The target is D-malate degradation protein R from Gammaproteobacteria.

Target sequence: MDKLEAMRVYRHVVETQSFARASELLGLPRSTVSRMIKDLENSLAVQLLQRTTRKLSVTTDGQNYYAECKKILGDIAALESSFPGKAGQPRGRFKIGLPAVAGPALHFAGNTELYGALS

Starting minibinder sequence: DWQVIEVDMTRSEIRLFRRDFKRYLKENGIEILKEERKGKDVYIKVAPSPSQREDLLRWIRDRVEYVRRLNQ

This is the structural model for those sequences.
């Protein structure tokens, strides 16, 4: 289990209060999000979330874990952003080919570039 | 006809995204038609069904954002 990835997944689920929304933001299948949180709970031997009747609530242990996860993940991000080489890491392009459809190209936010050949 | 999405990424972002992308494709039954590496670039060609296409594109957008946040 990738503990850091699991902690990030957990943080998003708590913050969005929804497996579906967290799944969308994380770009992971809902089943994957649920499994990663279950694995996290098993490794800690505690219940972090209560999943009755599709209602999501955070247990007391879950709130405490969330607060500490935010601190730890924030410290890791701060540590890693302090290295000047991170901004100069070797870059490349990830290219995905898929069937074209009629219509406008997809829009991506931030430093993402979308190029589409339309009909 | 084919469309190409190009995402400018660090090497570490490419490694993580490629792993997660291939996992998504497998879980959704989308076949990889071609995979090539040329220097720093990775190319993966896929043929989602029409009903899978929009979900795939949304997943790509959201996952690129996620991978970049991990490196902030």
């Amino acid at each position: 289990m990738d503990k850091l990835e699991a902690m990030r997944v957990y943080r998003h689920v708590v913050e969005t209060q929804s497996f579906a929304r967290a799944s969308e933001l994380l770009g992971l299948p809902r089943s994957t999000v649920s499994r990663m949180i279950k694995d996290l709970e098993n490794s800690l031997a505690v219940q972090l979330l209560q999943r009755t009747t599709r209602k999501l609530s955070v247990t007391t242990d879950g709130q405490n874990y969330y607060a500490e996860c935010k601190k730890i993940l924030g410290d890791i991000a701060a540590l890693e952003s302090s290295f000047p080489g991170k901004a100069g890491q070797p870059r490349g392009r990830f290219k995905i080919g898929l069937p074209a459809v009629a219509g406008p190209a997809l829009h991506f936010a931030g430093n993402t570039e979308l190029y589409g050949a339309l009909s | 006809d084919w469309q190409v999405i190009e995402v400018d990424m660090t090497r570490s972002e490419i490694r993580l995204f490629r792993r997660d992308f291939k996992r998504y494709l497998k879980e959704n039954g989308i076949e990889i038609l071609k995979e090539e590496r040329k220097g720093k670039d990775v190319y993966i060609k896929v043929a989602p069904s029409p009903s899978q296409r929009e979900d795939l594109l949304r997943w790509i957008r959201d996952r690129v954002e996620y991978v970049r946040r991990l490196n902030q």

All structures described here are computed models, and the binding outcomes are predictions drawn from them, not measurements.

With E6D+P48Y, predicted binding is essentially unchanged. In the binder's first strand, the shorter D6 keeps the salt bridge to target R93 and the contact with K95 but no longer reaches Y115. In a binder loop, Y48 rests on target L98 and P99, which proline only grazed, and hydrogen-bonds to the P99 backbone. Binder R53 and L57 lose contact with target L98, so gains and losses may cancel. The starting design remains the template.

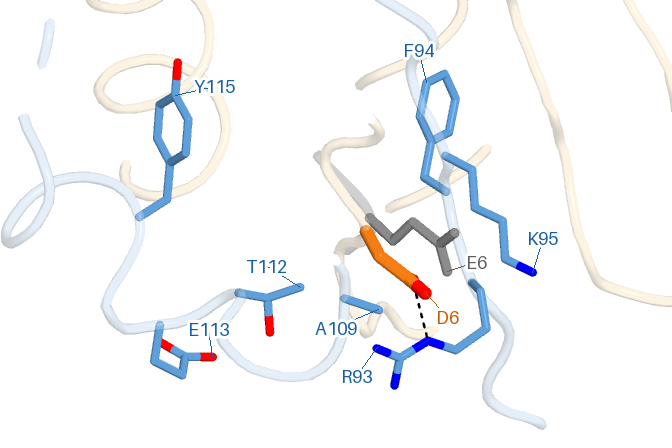
E6D near target R93, K95 and Y115, with the old side chain in gray, the new one in orange and target residues in blue. Here and below, any dashes link polar atoms that lie close in one sampled model; the text counts only contacts that most of the models share.

E6S+R63E is predicted to be tolerated, with no gain that would change the template. Binder S6 replaces the salt bridge to target R93 with hydrogen bonds and pairs with the E113 backbone. In the second helix, E63 loses the arginine's hydrogen bond to the backbone of target L26. Neither original interaction appears essential.

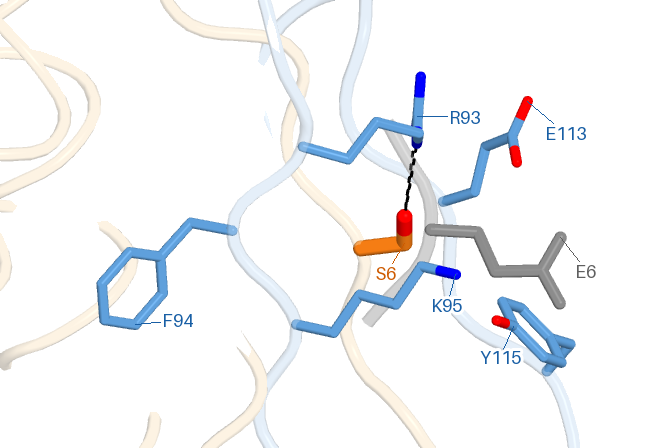
E6S with target R93, K95, E113 and Y115.

V7I+R19Y comes out ahead in the prediction and becomes the template. Binder I7 makes the same backbone hydrogen bond to target F94 as valine did. In the first helix, R19 had no stable contact, whereas Y19 lies against target R21 and E24, whose long side chains offer a surface for an aromatic ring. Binder S12 also gains contact with target L25. The tyrosine is the likelier source of the improvement, although it is not tested alone.

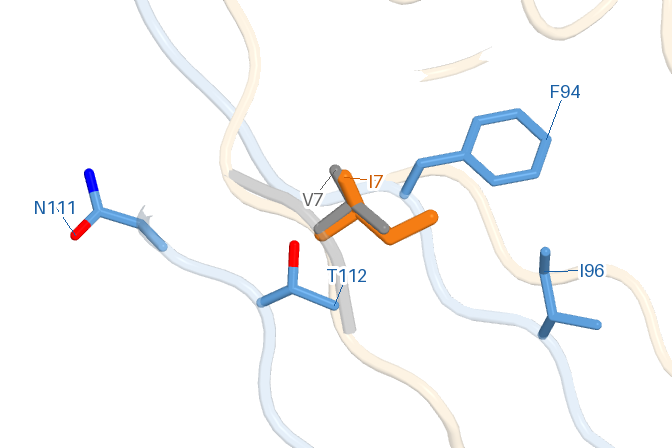
V7I near target F94 and I96, with the old binder laid onto the new pose.

Predicted binding is reduced by L16W+N71Y. Binder W16 keeps the leucine's contact with target L25 but trades R21 for H12, while position 71 makes no stable contact before or after. The binder's first helix also loses the D20 salt bridge to target R21 and the contacts of S12 with target L25 and R15 with target G27. The bulky indole may push this helix out of place.

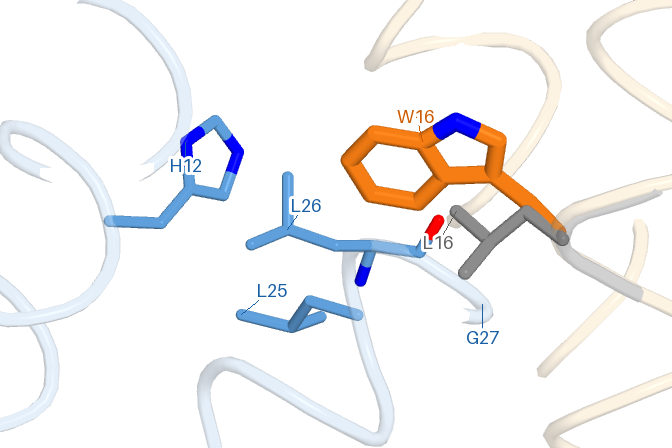
L16W near target H12, L25 and G27, with the old binder laid onto the new pose.

L57F+N71L also falls behind the template in the prediction. In the binder's second helix, F57 touches target L98 and L106 just as leucine did, and L71 finds no partner. Binder I5 loses target F108, and W2 loses its backbone bond to target A117. The larger ring may crowd this hydrophobic patch, but both variants that replace N71 fare worse, so that position could contribute.

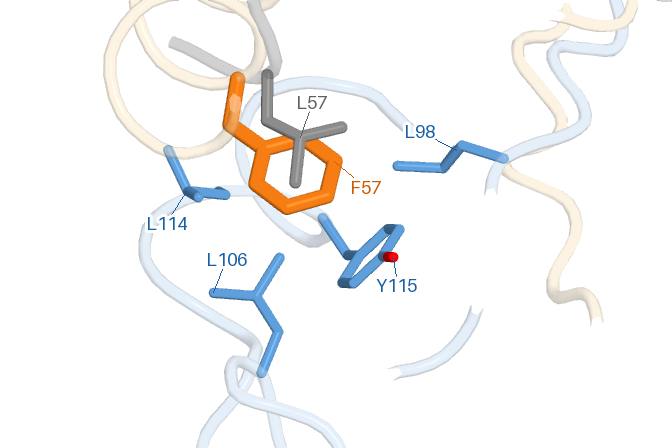
L57F with target L98, L106 and L114.

T10I+F17M leaves predicted binding about the same, and the template is retained. Binder I10 sits against target Q89 as threonine did. M17 in the first helix keeps the phenylalanine's contact with target F94 but not with I96. Binder I7 gains contact with target F94 as R18 loses it, suggesting that a flexible hydrophobic side chain lets this area repack.

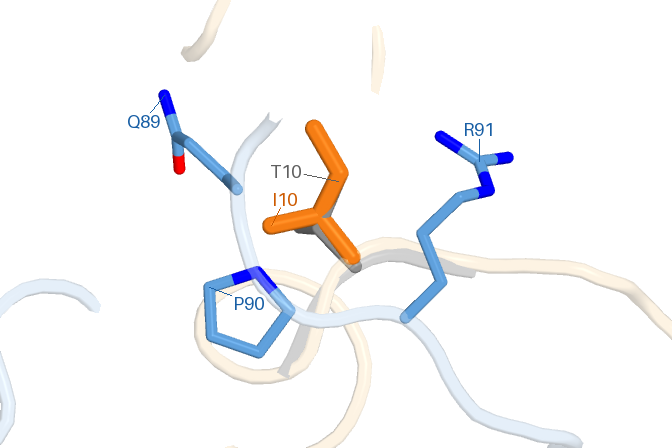
T10I beside target Q89, P90 and R91.

F21K+I44L is predicted to be severely damaging. The complex can no longer be modeled with confidence, so new contacts cannot be assigned. In the template, binder F21 covers target F94 and I96, while I44 in the third strand touches F94 and forms backbone bonds to K95 and G97. Lysine would bring a charge into this hydrophobic site, and leucine favors strands less than isoleucine does. Either could be responsible.

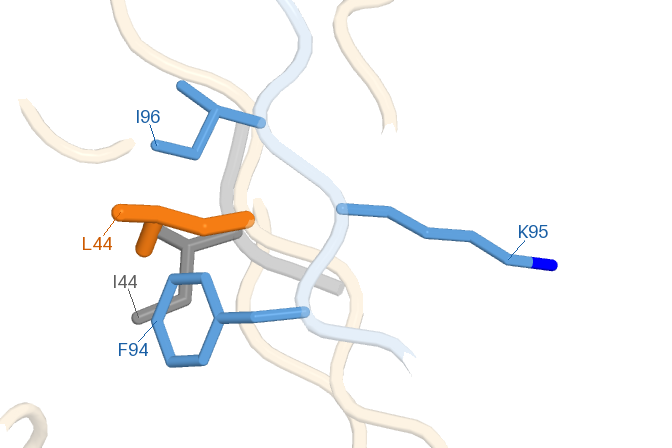
I44L near target F94, K95 and I96, with the variant laid onto the earlier design's pose.

For D1S+I14R, predicted binding is reduced. At the binder's N-terminus, S1 keeps the backbone bond to target A100 and adds contact with L118. R14 in the first helix touches target G92, as isoleucine did. These contacts do not explain the decline, though a long, charged side chain may sit poorly so close to the target backbone.

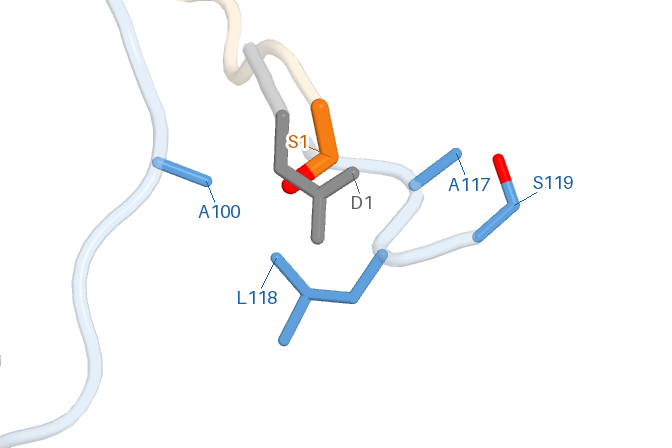
D1S with target A100, A117 and L118.

D8Y+Y19L comes out behind in the prediction. Binder Y8 lies against target R93 and N111 but gives up the aspartate's salt bridge and backbone hydrogen bond to R91. L19 loses target R21 and only brushes E24, and nearby binder R15 loses its hydrogen bonds to the backbone of target E24 and L25. Both the lost charge pair and the looser helix contact are plausible causes.

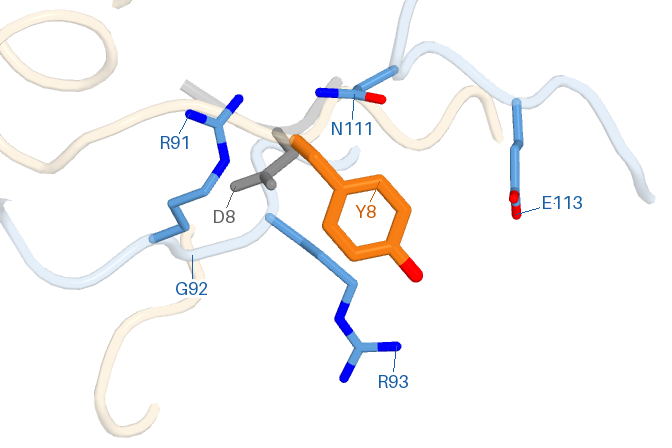
D8Y with target R91, R93 and N111.

D1S+R23E is predicted to be advantageous and is adopted as the template. Binder S1 again keeps the backbone bond to target A100, and position 23 in the first helix has no stable target contact with either residue. Binder W2 loses its backbone bond to target A117, while a like-charge approach between binder E6 and target E113 disappears. Less repulsion may help, but the contacts give no clear explanation. The result does point toward I14R as the liability in D1S+I14R.

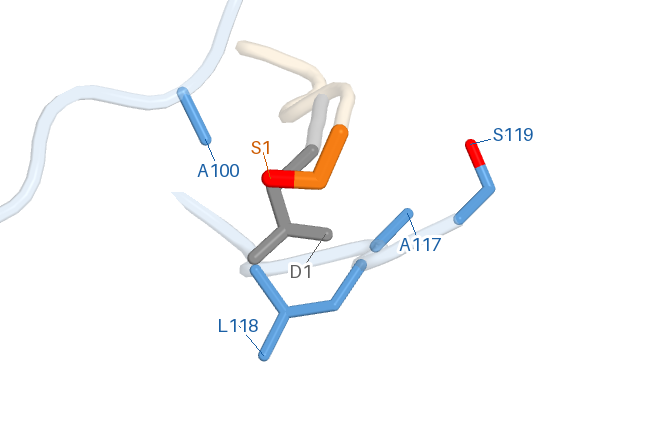
D1S near target A100, L118 and S119.

Predicted binding is sharply reduced with Y19H+E65M. The smaller H19 ring still touches target E24 but loses R21. In the binder's second helix, M65 loses the glutamate's marginal contact with target A109, and elsewhere binder D8 loses its backbone bond to target R91. As with leucine at position 19, lost contact with target R21 accompanies a decline, although E65M may share the cost.

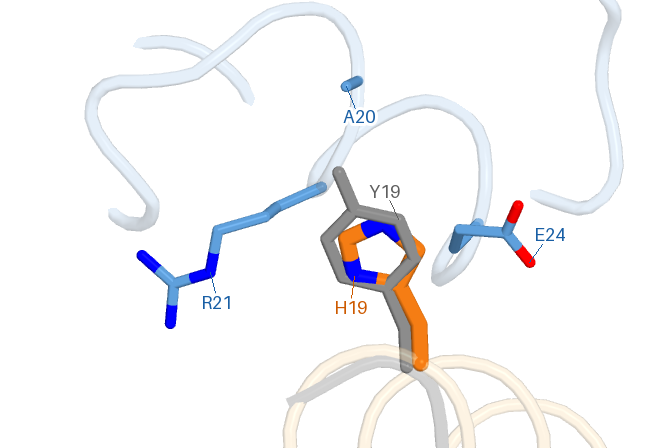
Y19H with target A20, R21 and E24.

I7L+R18E is predicted to be damaging. Binder L7 keeps the backbone bond to target F94 and adds side-chain contact with it, while E18 touches F94 as arginine did. Binder Y66 loses a hydrogen bond to target R21. The local contacts reveal little, but leucine's weaker strand preference or a negative charge beside the aromatic ring could be unfavorable.

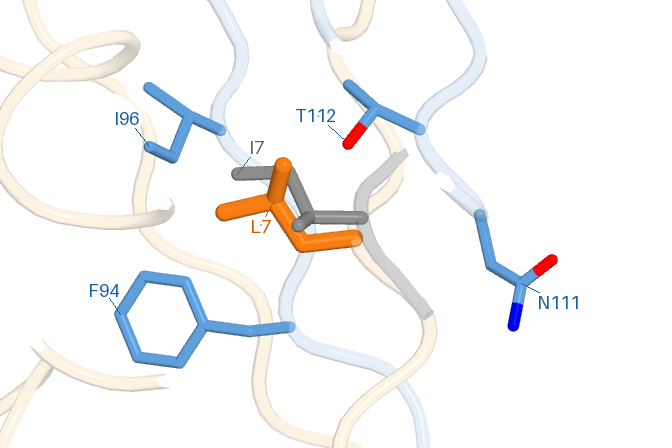
I7L with target F94, I96 and N111.

The prediction is essentially unchanged for W2Y+Y43L, so the template stands. Binder Y2 only skims target G97, L98 and P99, against which tryptophan packed. In the third strand, L43 keeps contact with target K95 but loses G97, and elsewhere binder L70 loses target L25. Neither large ring seems indispensable.

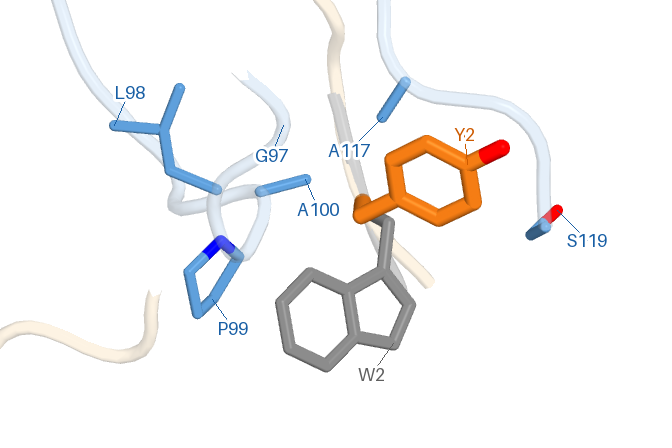
W2Y near target G97, L98 and P99.

Q3H+I7V is predicted to be tolerated but does not displace the template. Binder H3 retains the backbone bond to target L98 and contact with A100, while losing packing against L98 and L114. V7 keeps the backbone bond to target F94. That valine can return without evident cost supports R19Y as the main contributor in V7I+R19Y.

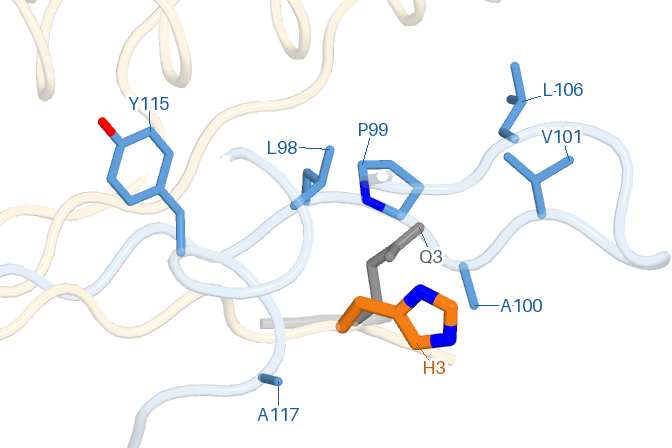
Q3H with target L98, P99 and A100.

D8E+L70Q comes out far behind in the prediction. Binder E8 preserves the salt bridge to target R91, loses the backbone bond to it and gains hydrogen bonds to N111. Near the binder's C-terminus, polar Q70 only grazes target E15 and L25, where leucine packed. Losing this hydrophobic side chain may loosen the second helix, but the longer acid could also be at fault, and repulsion between binder E6 and target E113 may return.

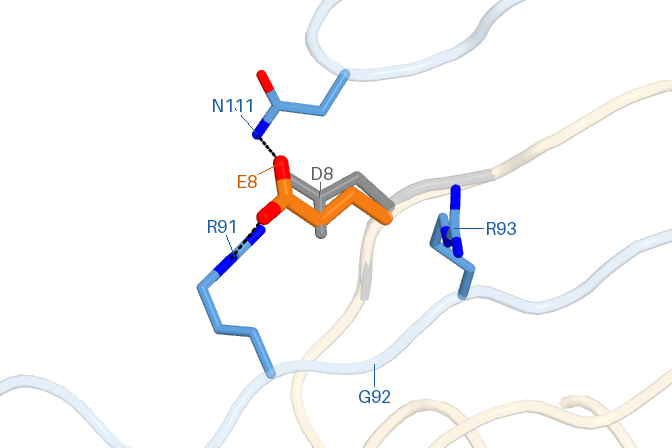
D8E with target R91, G92 and N111.

Predicted binding is improved by S12A+D41E, which becomes the template. Binder A12 keeps the contact with target L25, and alanine suits both a helix and a nonpolar neighbor better than serine. In the third strand, E41 exchanges the aspartate's contacts with target R93 for a salt bridge to K95. Binder K40 gains a backbone bond to target R93 and I14 gains packing against it, while L70 loses target L25. Either substitution could account for the gain.

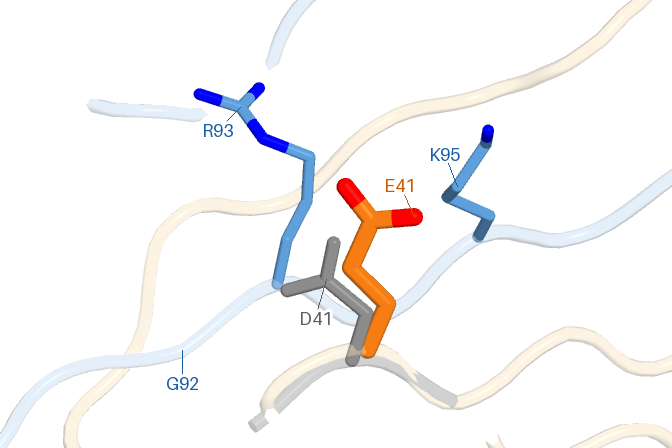
D41E with target G92, R93 and K95.

This last template is the best design overall, carrying D1S+V7I+S12A+R19Y+R23E+D41E. Its predicted binding is greatly improved over the start, and its interface is modeled with confidence.

Final sequence: SWQVIEIDMTRAEIRLFRYDFKEYLKENGIEILKEERKGKEVYIKVAPSPSQREDLLRWIRDRVEYVRRLNQ

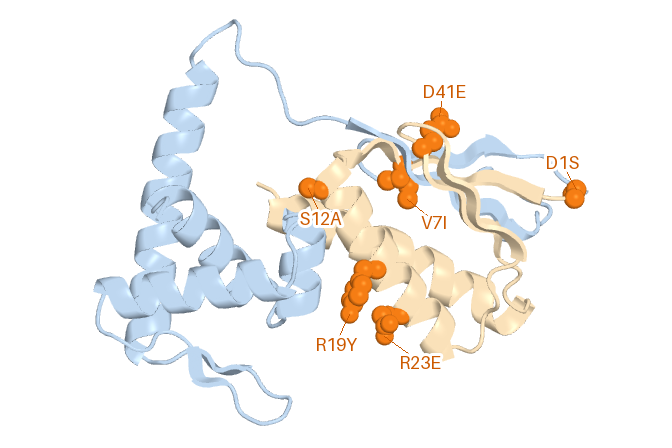
The whole final complex, with the target in pale blue, the binder in pale orange and side chains that differ from the start as orange spheres.

The predictions favor a binder whose first and third strands flank the target strand around G92 to L98 through backbone hydrogen bonds, with the first also pairing along target N111 to A117. Hydrophobic side chains at binder positions 14, 17, 21 and 44 cover target F94 and I96, while I5 and L57 meet the patch formed by L98, L106 and F108. Valine or isoleucine suits binder position 7. The basic target residues R91 and K95 are matched by binder D8 and E41. Against the target helix bearing R21, E24 and L25, the favored binder residues are A12, L16 and especially Y19, with D20 pairing with R21 and L70 lying on target E15.

Binder positions 2, 3, 6, 10, 43, 48 and 63 appear more permissive. Because substitutions were tested in pairs, the cautions are inferences: the predictions argue against positive charge at binder positions 14 and 21, larger rings at 16 and 57, leucine at 7 or 44, smaller side chains at 19, a polar residue at 70, and replacing D8 or N71.